# Substitutions in a nanobody against the exodeoxyribonuclease 7 small subunit

The target is the exodeoxyribonuclease 7 small subunit from Actinomycetes.

Target sequence: MATDPQPDQEQTDVADLSYEEARQELIELVARLEGGQAGLEESMRLWQRGEALAAHCEAWLDKAEASLGSEGTSEE

Starting nanobody, numbered sequentially: QLQLVESGGGLVQAGGSLRLSCTASGSRSPGGWFRQGPGKEREFVAYIRGSRGSAYYADSVKGRFTISRDNAKNTLYLQMNSLKSEDTAVYYCAALGSDPDEPPVWGKGTRVTVSS

The predicted pose of the binder on its target:
């Protein structure tokens, strides 16, 4: 039985996003938060996820820098 | 155990400036400011990401407010310039954990009144 709640009610885990996906979601999420249309509950959810997205983007960039400075294909 | 204590609120003339502080006791660091004006819901004002200092602002305060953090003091600041009567509100700081399952913690608020 299908319902009409949005399909991503459980939110895609940030860890599963590519850099481009995370960056794009962060841009859209920040626009919603800064625009002031979100209620308090949504604003808190947006803030919490925005923190996770930003951390993911930072970690991805750090890993990319390490790969450029090393073999980048080491098995681990 | 985590407590957030805001300070620095008060009465200020329109066009003036005021600096709010939020000091945390505990392991979590505050990262955001919200405010509640008369007859309104609490709304987002500003958020700062700690280590890189990326900051985000509600459109209504961009260019006038600056959020910052002093990690040595575990203190979050909000510098408010060019204040308007519309900025009159109780200002709350908030702390989020890095874990999305942790509930946010709010301070008790500090009152800012902007007079003409």
């Amino acid at each position: 039985m299908a319902t009409d709640p949005q399909p991503d009610q459980e939110q895609t885990d940030v860890a599963d996003l590519s850099y481009e996906e995370a960056r794009q979601e962060l841009i859209e999420l920040v626009a919603r938060l800064e625009g002031g249309q979100a209620g308090l509950e949504e604003s808190m959810r947006l803030w919490q996820r925005g923190e996770a997205l930003a951390a993911h983007c930072e970690a991805w960039l750090d890993k990319a820098e390490a790969s450029l400075g090393s073999e980048g294909t080491s098995e681990e | 155990q985590l407590q957030l204590v805001e300070s620095g609120g008060g009465l200020v003339q329109a066009g003036g400036s005021l600096r709010l502080s939020c000091t945390a006791s505990g392991s979590r660091s505050p990262g955001g400011w919200f405010r509640q004006g008369p007859g309104k819901e609490r709304e987002f004002v500003a958020y700062i990401r700690g280590s890189r200092g990326s900051a985000y602002y509600a459109d209504s305060v961009k260019g006038r407010f600056t959020i910052s953090r002093d990690n040595a003091k575990n203190t979050l600041y909000l510098q408010m310039n060019s204040l308007k009567s519309e900025d009159t509100a109780v200002y709350y700081c908030a702390a989020l954990g890095s874990d999305p399952d942790e509930p946010p913690v709010w301070g008790k608020g500090t009152r800012v009144t902007v007079s003409s």

All structures and binding outcomes here are computational predictions, and none has been measured.

## R49H/R52H

The double substitution R49H/R52H, in the binder's CDR2 loop, leaves predicted affinity about the same. The arginines' salt bridges to target E51, E58 and D62 disappear, but H49 hydrogen bonds to target E51 and A55, and H52 makes a backbone hydrogen bond to target E58. These new bonds may offset the loss. The starting design remains the current lead.

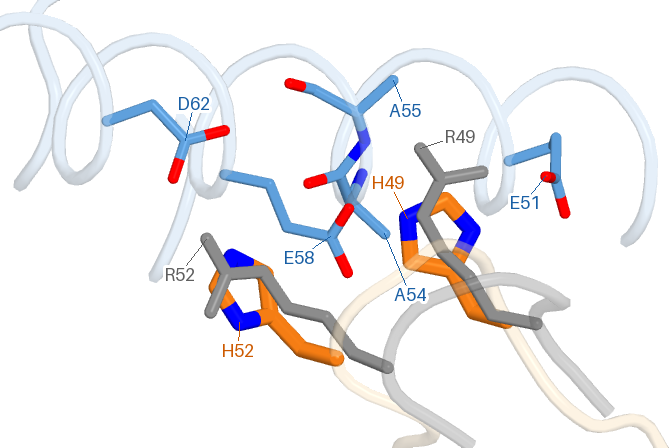
R49H/R52H near target E51, A54, A55, E58 and D62, with old side chains gray, new ones orange and target residues blue. Throughout, dashed lines are the polar contacts of just the one model drawn; the discussion ignores those that don't recur across predictions.

## G32Q

G32Q is predicted to diminish binding. The binder's glycine only grazes target W47, and there may be no room for a larger residue. The glutamine cannot be placed reliably, so this explanation is tentative.

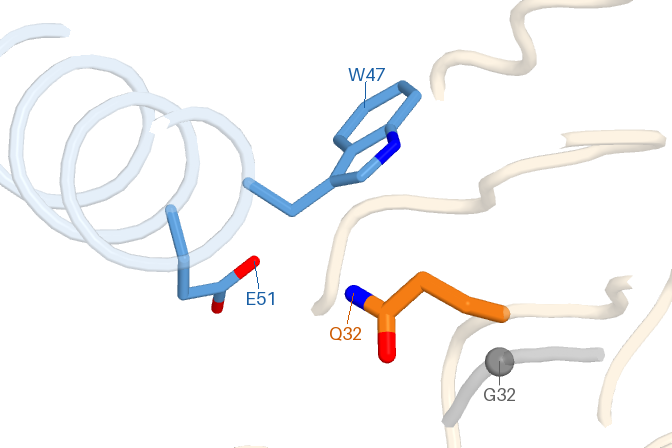
G32Q beside target W47 and E51.

## P30S/S54G

With P30S/S54G, predicted affinity increases. In CDR1, the proline has no stable contact, whereas S30 hydrogen bonds to target W47 and packs against W47 and E51. Binder position 54 makes no lasting contact in either form. Serine is thus the likelier contributor, although the pair does not isolate it. This mutant becomes the current lead.

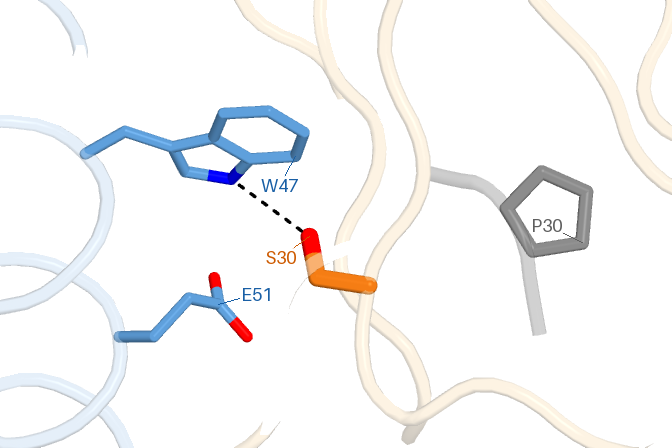
P30S near target W47 and E51, with the old binder laid onto the new pose.

## R52G

R52G has little effect on predicted affinity. It removes a salt bridge to target D62, and binder S51 loses its hydrogen bond to target E58. These contacts seem dispensable, perhaps because water competes well for such polar groups. The current lead keeps its arginine.

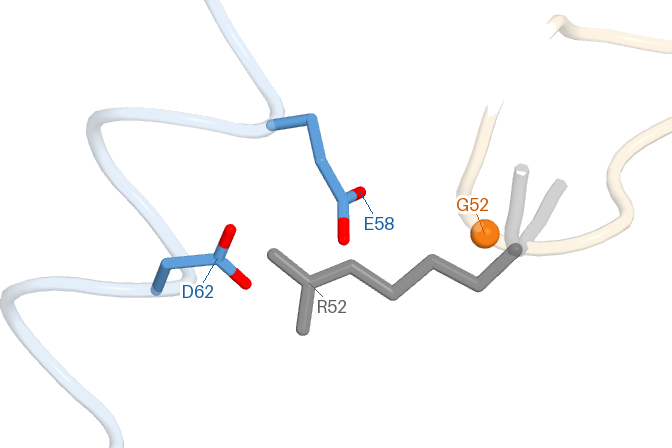
R52G beside target E58 and D62.

## Y47F

Predicted affinity is essentially unchanged by Y47F, which is not adopted. The binder's ring still packs against target L33 and W47 but loses contact with target E51, which gains a hydrogen bond from binder S30. The tyrosine hydroxyl appears to add little.

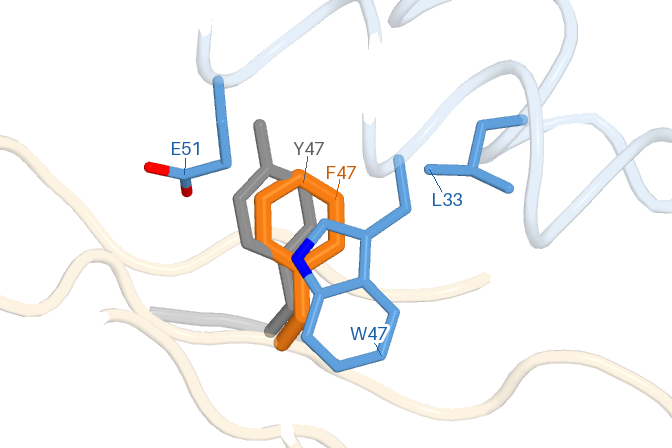
Y47F among target L33, W47 and E51.

## S30I

S30I decreases predicted affinity. Serine's hydrogen bond to target W47 and its packing against W47 and E51 all vanish, and isoleucine finds no stable contact. This single substitution suggests that a small polar side chain suits the position better than a branched hydrocarbon.

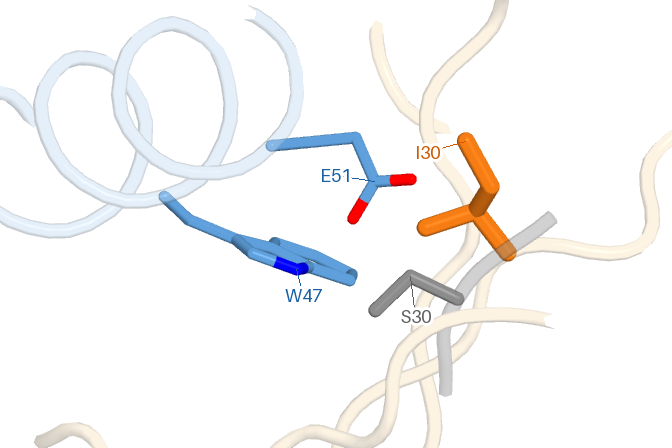
S30I near target W47 and E51.

## R49D

R49D is predicted to diminish binding. The arginine lies against target E51 and A54 and forms a salt bridge with E58. Aspartate gives up these contacts and brings a negative charge close to target E51, so repulsion probably compounds the loss.

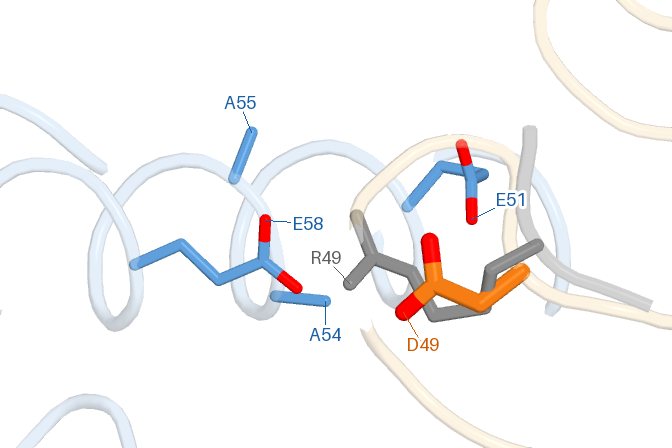
R49D facing target E51, A54, A55 and E58.

## R52K/L96M

For R52K/L96M, predicted affinity decreases. Lysine rests against target E58 in place of arginine's salt bridge to D62, while methionine in CDR3 keeps leucine's partners, target W47 and Q48. The contacts do not explain the decline, though the tolerance of R52G casts suspicion on L96M.

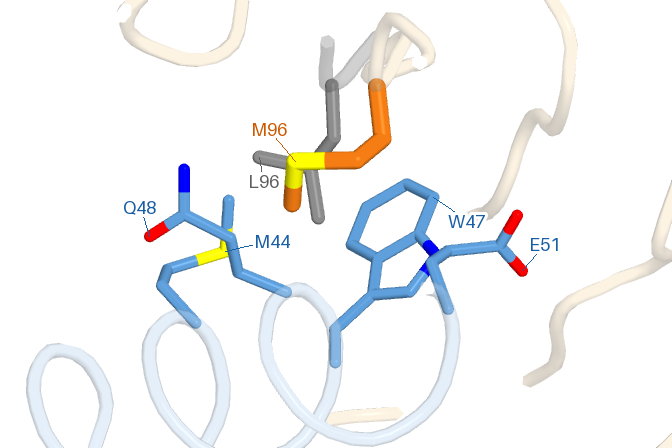
L96M beside target M44, W47, Q48 and E51.

## G32Y/Y47V

G32Y/Y47V is predicted to diminish binding sharply. In the current lead, binder Y47 packs against target L33, W47 and E51, and binder G32 lies near the same tryptophan. Neither replacement can be positioned with confidence. Crowding at position 32, loss of the ring at 47, or both may be responsible.

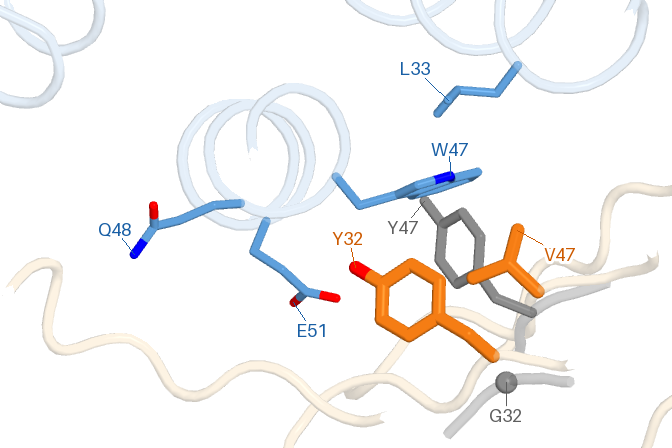
G32Y/Y47V with target L33, W47, Q48 and E51.

## L96H/P100S

Predicted affinity decreases steeply with L96H/P100S. Binder L96 normally packs against target W47 and Q48, while binder P100 only brushes Q48. The mutant's geometry is uncertain, but a polar histidine may pack poorly, and removing proline may loosen CDR3.

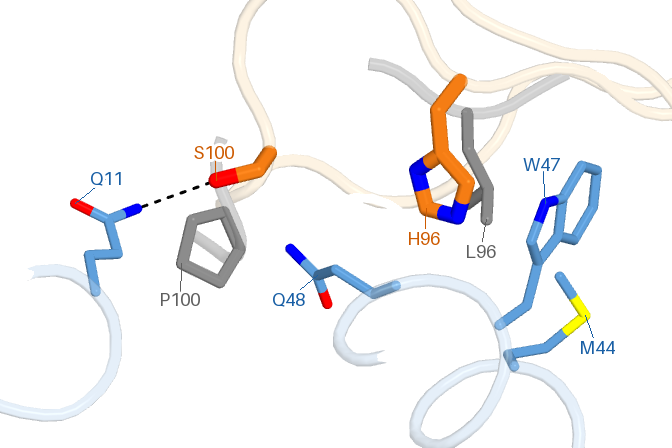
L96H/P100S with target Q11, M44, W47 and Q48.

## Y56P

Y56P, just beyond CDR2, is predicted to boost binding. Tyrosine packs against target V30 alone, whereas proline meets both V30 and E34. Binder R52 also gains contact with target L61. The compact ring may fit the helix surface better or steady the binder's backbone. The current lead now carries P30S/S54G/Y56P.

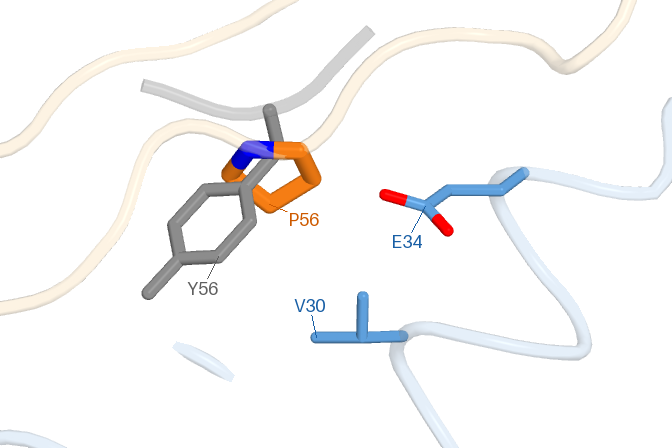
Y56P against target V30 and E34.

## R49W/P103K

R49W/P103K lowers predicted affinity. Tryptophan extends the packing to target L26, V30 and G50 but forfeits arginine's salt bridges with E51 and E58 and its hydrogen bond to the E51 backbone. Binder S30 also stops packing against target E51. Broader packing seems a poor exchange for polar bonds here, although P103K, without stable contacts before or after, could act indirectly.

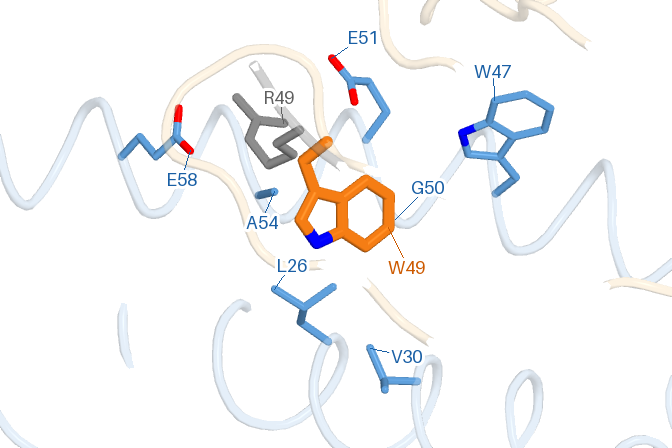
R49W among target L26, V30, W47, G50, E51, A54 and E58.

## R49G/L96S

A large decrease in predicted affinity follows R49G/L96S. The mutant lacks both the arginine that pairs with target E51 and E58 and the leucine that covers target W47 and Q48. Its bound arrangement is unreliable, and the cost cannot be divided between the two substitutions.

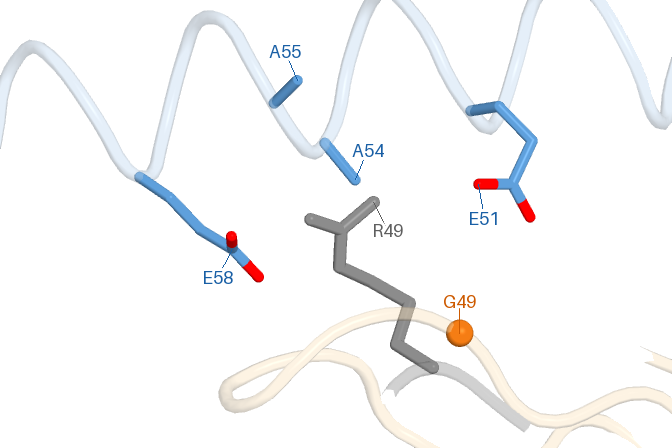
R49G opposite target E51, A54, A55 and E58.

## S30G/A95M

S30G/A95M is predicted to diminish binding greatly. Glycine loses serine's hold on target W47 and E51, and binder R49 loses its salt bridge to that glutamate. Methionine, like alanine, only skims target W47, so its bulk earns no new contact and might disturb the base of CDR3.

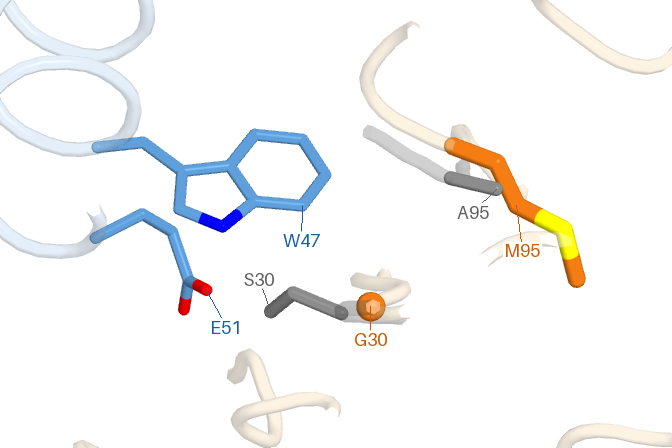
S30G/A95M near target W47 and E51.

## S30T/Y47K

With S30T/Y47K, predicted affinity decreases. Lysine retains packing against target L33 and W47 and adds a salt bridge to E51. Threonine hydrogen bonds to target E51 but abandons serine's contacts with W47. Extra bonds to the glutamate apparently fail to make up for a poorer fit around the tryptophan.

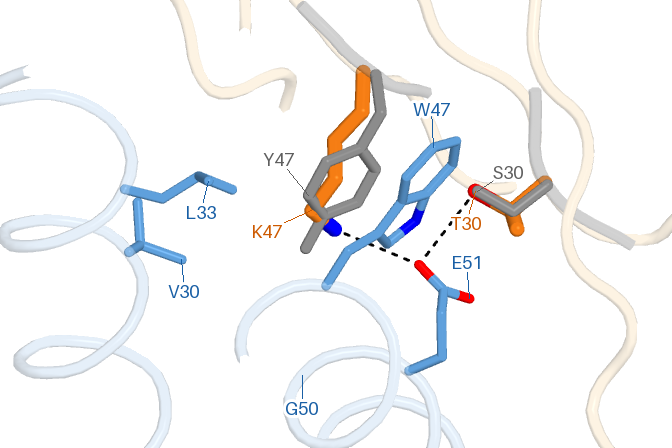
S30T/Y47K with target V30, L33, W47, G50 and E51.

## S30F/E102H

S30F/E102H is predicted to diminish binding. Phenylalanine loses serine's contacts with target W47 and E51, and histidine loses glutamate's glancing contact with target Q48. Contacts from binder S51 to target E58 and binder R52 to target L61 also disappear. The result echoes S30I, though E102H may share the cost.

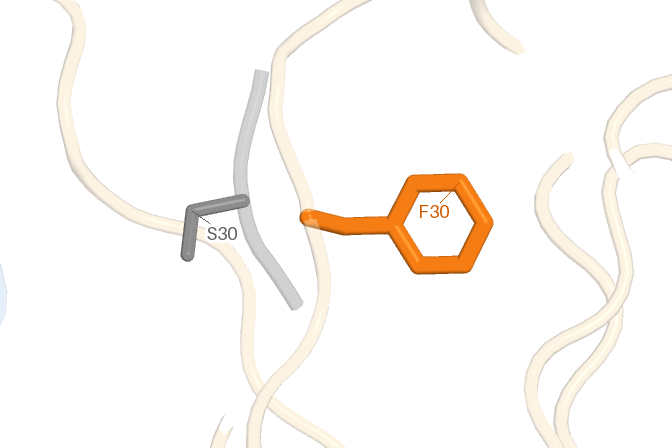
S30F with the old binder laid onto the new pose and no target residue close enough to draw.

## R52G/P104V

Predicted affinity increases with R52G/P104V. Glycine surrenders packing against target E58 and L61 and salt bridges to D62 and E65. In CDR3, valine packs against target M44 as proline does, while binder F34 loses contact with that methionine.

The contacts alone do not explain the gain. Since R52G by itself is neutral in an earlier lead, valine may offer a better fit or loop shape, but it is never tested alone. Both substitutions enter the current lead.

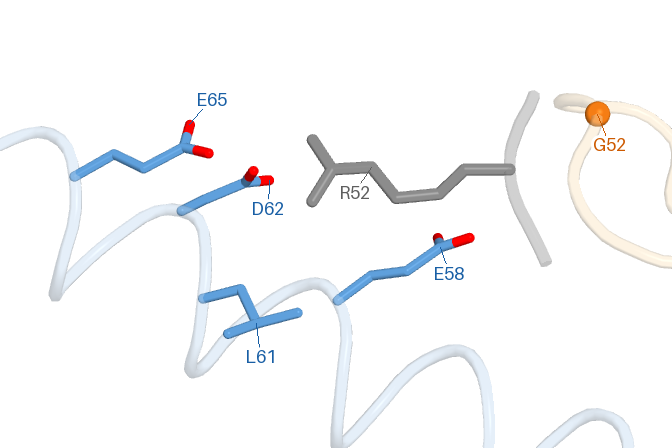
R52G near target E58, L61, D62 and E65.

## S51N

S51N leaves predicted affinity about where it is. In CDR2, serine scarcely reaches target E58, whereas the longer asparagine hydrogen bonds to it. The bond may merely repay the cost of displacing water, and the current lead keeps serine.

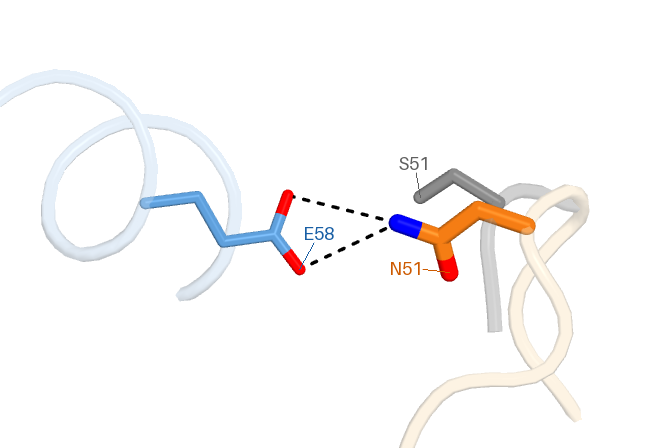
S51N beside target E58.

## R49W/L96M

R49W/L96M is predicted to diminish binding severely. Tryptophan adds packing against target W47 and G50 but loses the salt bridges to E51 and E58. Methionine retains leucine's partners. Although binder G50 gains a backbone hydrogen bond to target E51, binder S30 and Y47 stop packing there, and binder E102 loses its backbone hydrogen bond to target Q48. Both substitutions appear in earlier unfavorable pairs, and together they may disrupt the fit of their neighbors.

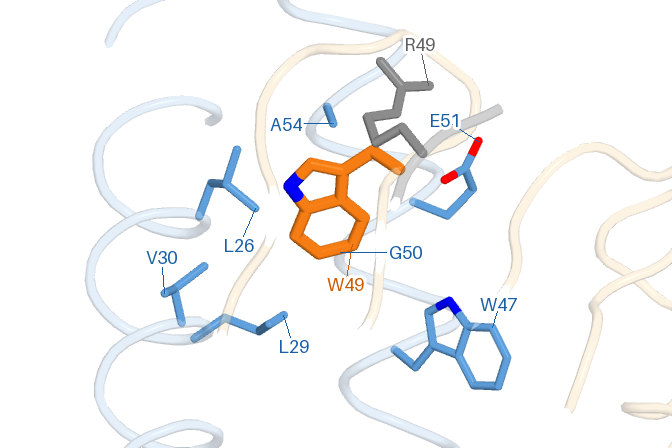
R49W among target L26, L29, V30, W47, G50, E51 and A54.

## P30S/R52G/S54G/Y56P/P104V

The best design overall carries P30S/R52G/S54G/Y56P/P104V. Its predicted binding is far better than that of the starting nanobody, and its interface is modelled with moderate confidence.

Final sequence: QLQLVESGGGLVQAGGSLRLSCTASGSRSSGGWFRQGPGKEREFVAYIRGSGGGAPYADSVKGRFTISRDNAKNTLYLQMNSLKSEDTAVYYCAALGSDPDEPVVWGKGTRVTVSS

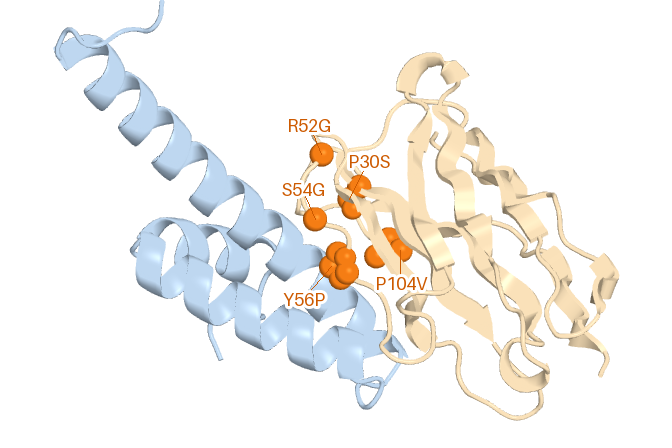
The final complex, with the target pale blue, the binder pale orange and side chains that differ from the start as orange spheres.

## What the target wants from a binder

The predictions favor a close fit around target W47 and E51 on a largely helical surface. The binder supplies it with a small hydrogen-bonding serine at 30, an aromatic ring at 47 and leucine at 96, although position 96 is only varied in pairs. At binder position 49 they favor a residue that bonds to the target's glutamates: arginine serves, and histidine is tolerated alongside R52H. Proline at binder position 56 suits target V30 and E34, and valine at 104, against target M44, is favored together with glycine at 52.

Other contacts in the model are never tested by substitution. Binder F34, F44, A94 and W106 cover the hydrophobic target residues L33, L40, M44 and W47, binder E41 and R42 meet target L40, and binder Y57, D59 and K62 bond to target E34.

The predictions disfavor bulky hydrophobic residues at binder position 30, enlargement of G32 and negative charge at 49. Paired substitutions also argue against tryptophan or glycine at 49 and against replacing L96. Polar contacts from binder positions 51 and 52 seem to offer little, so preserving the fit around target W47 and E51 is expected to matter more than adding bonds at the edge.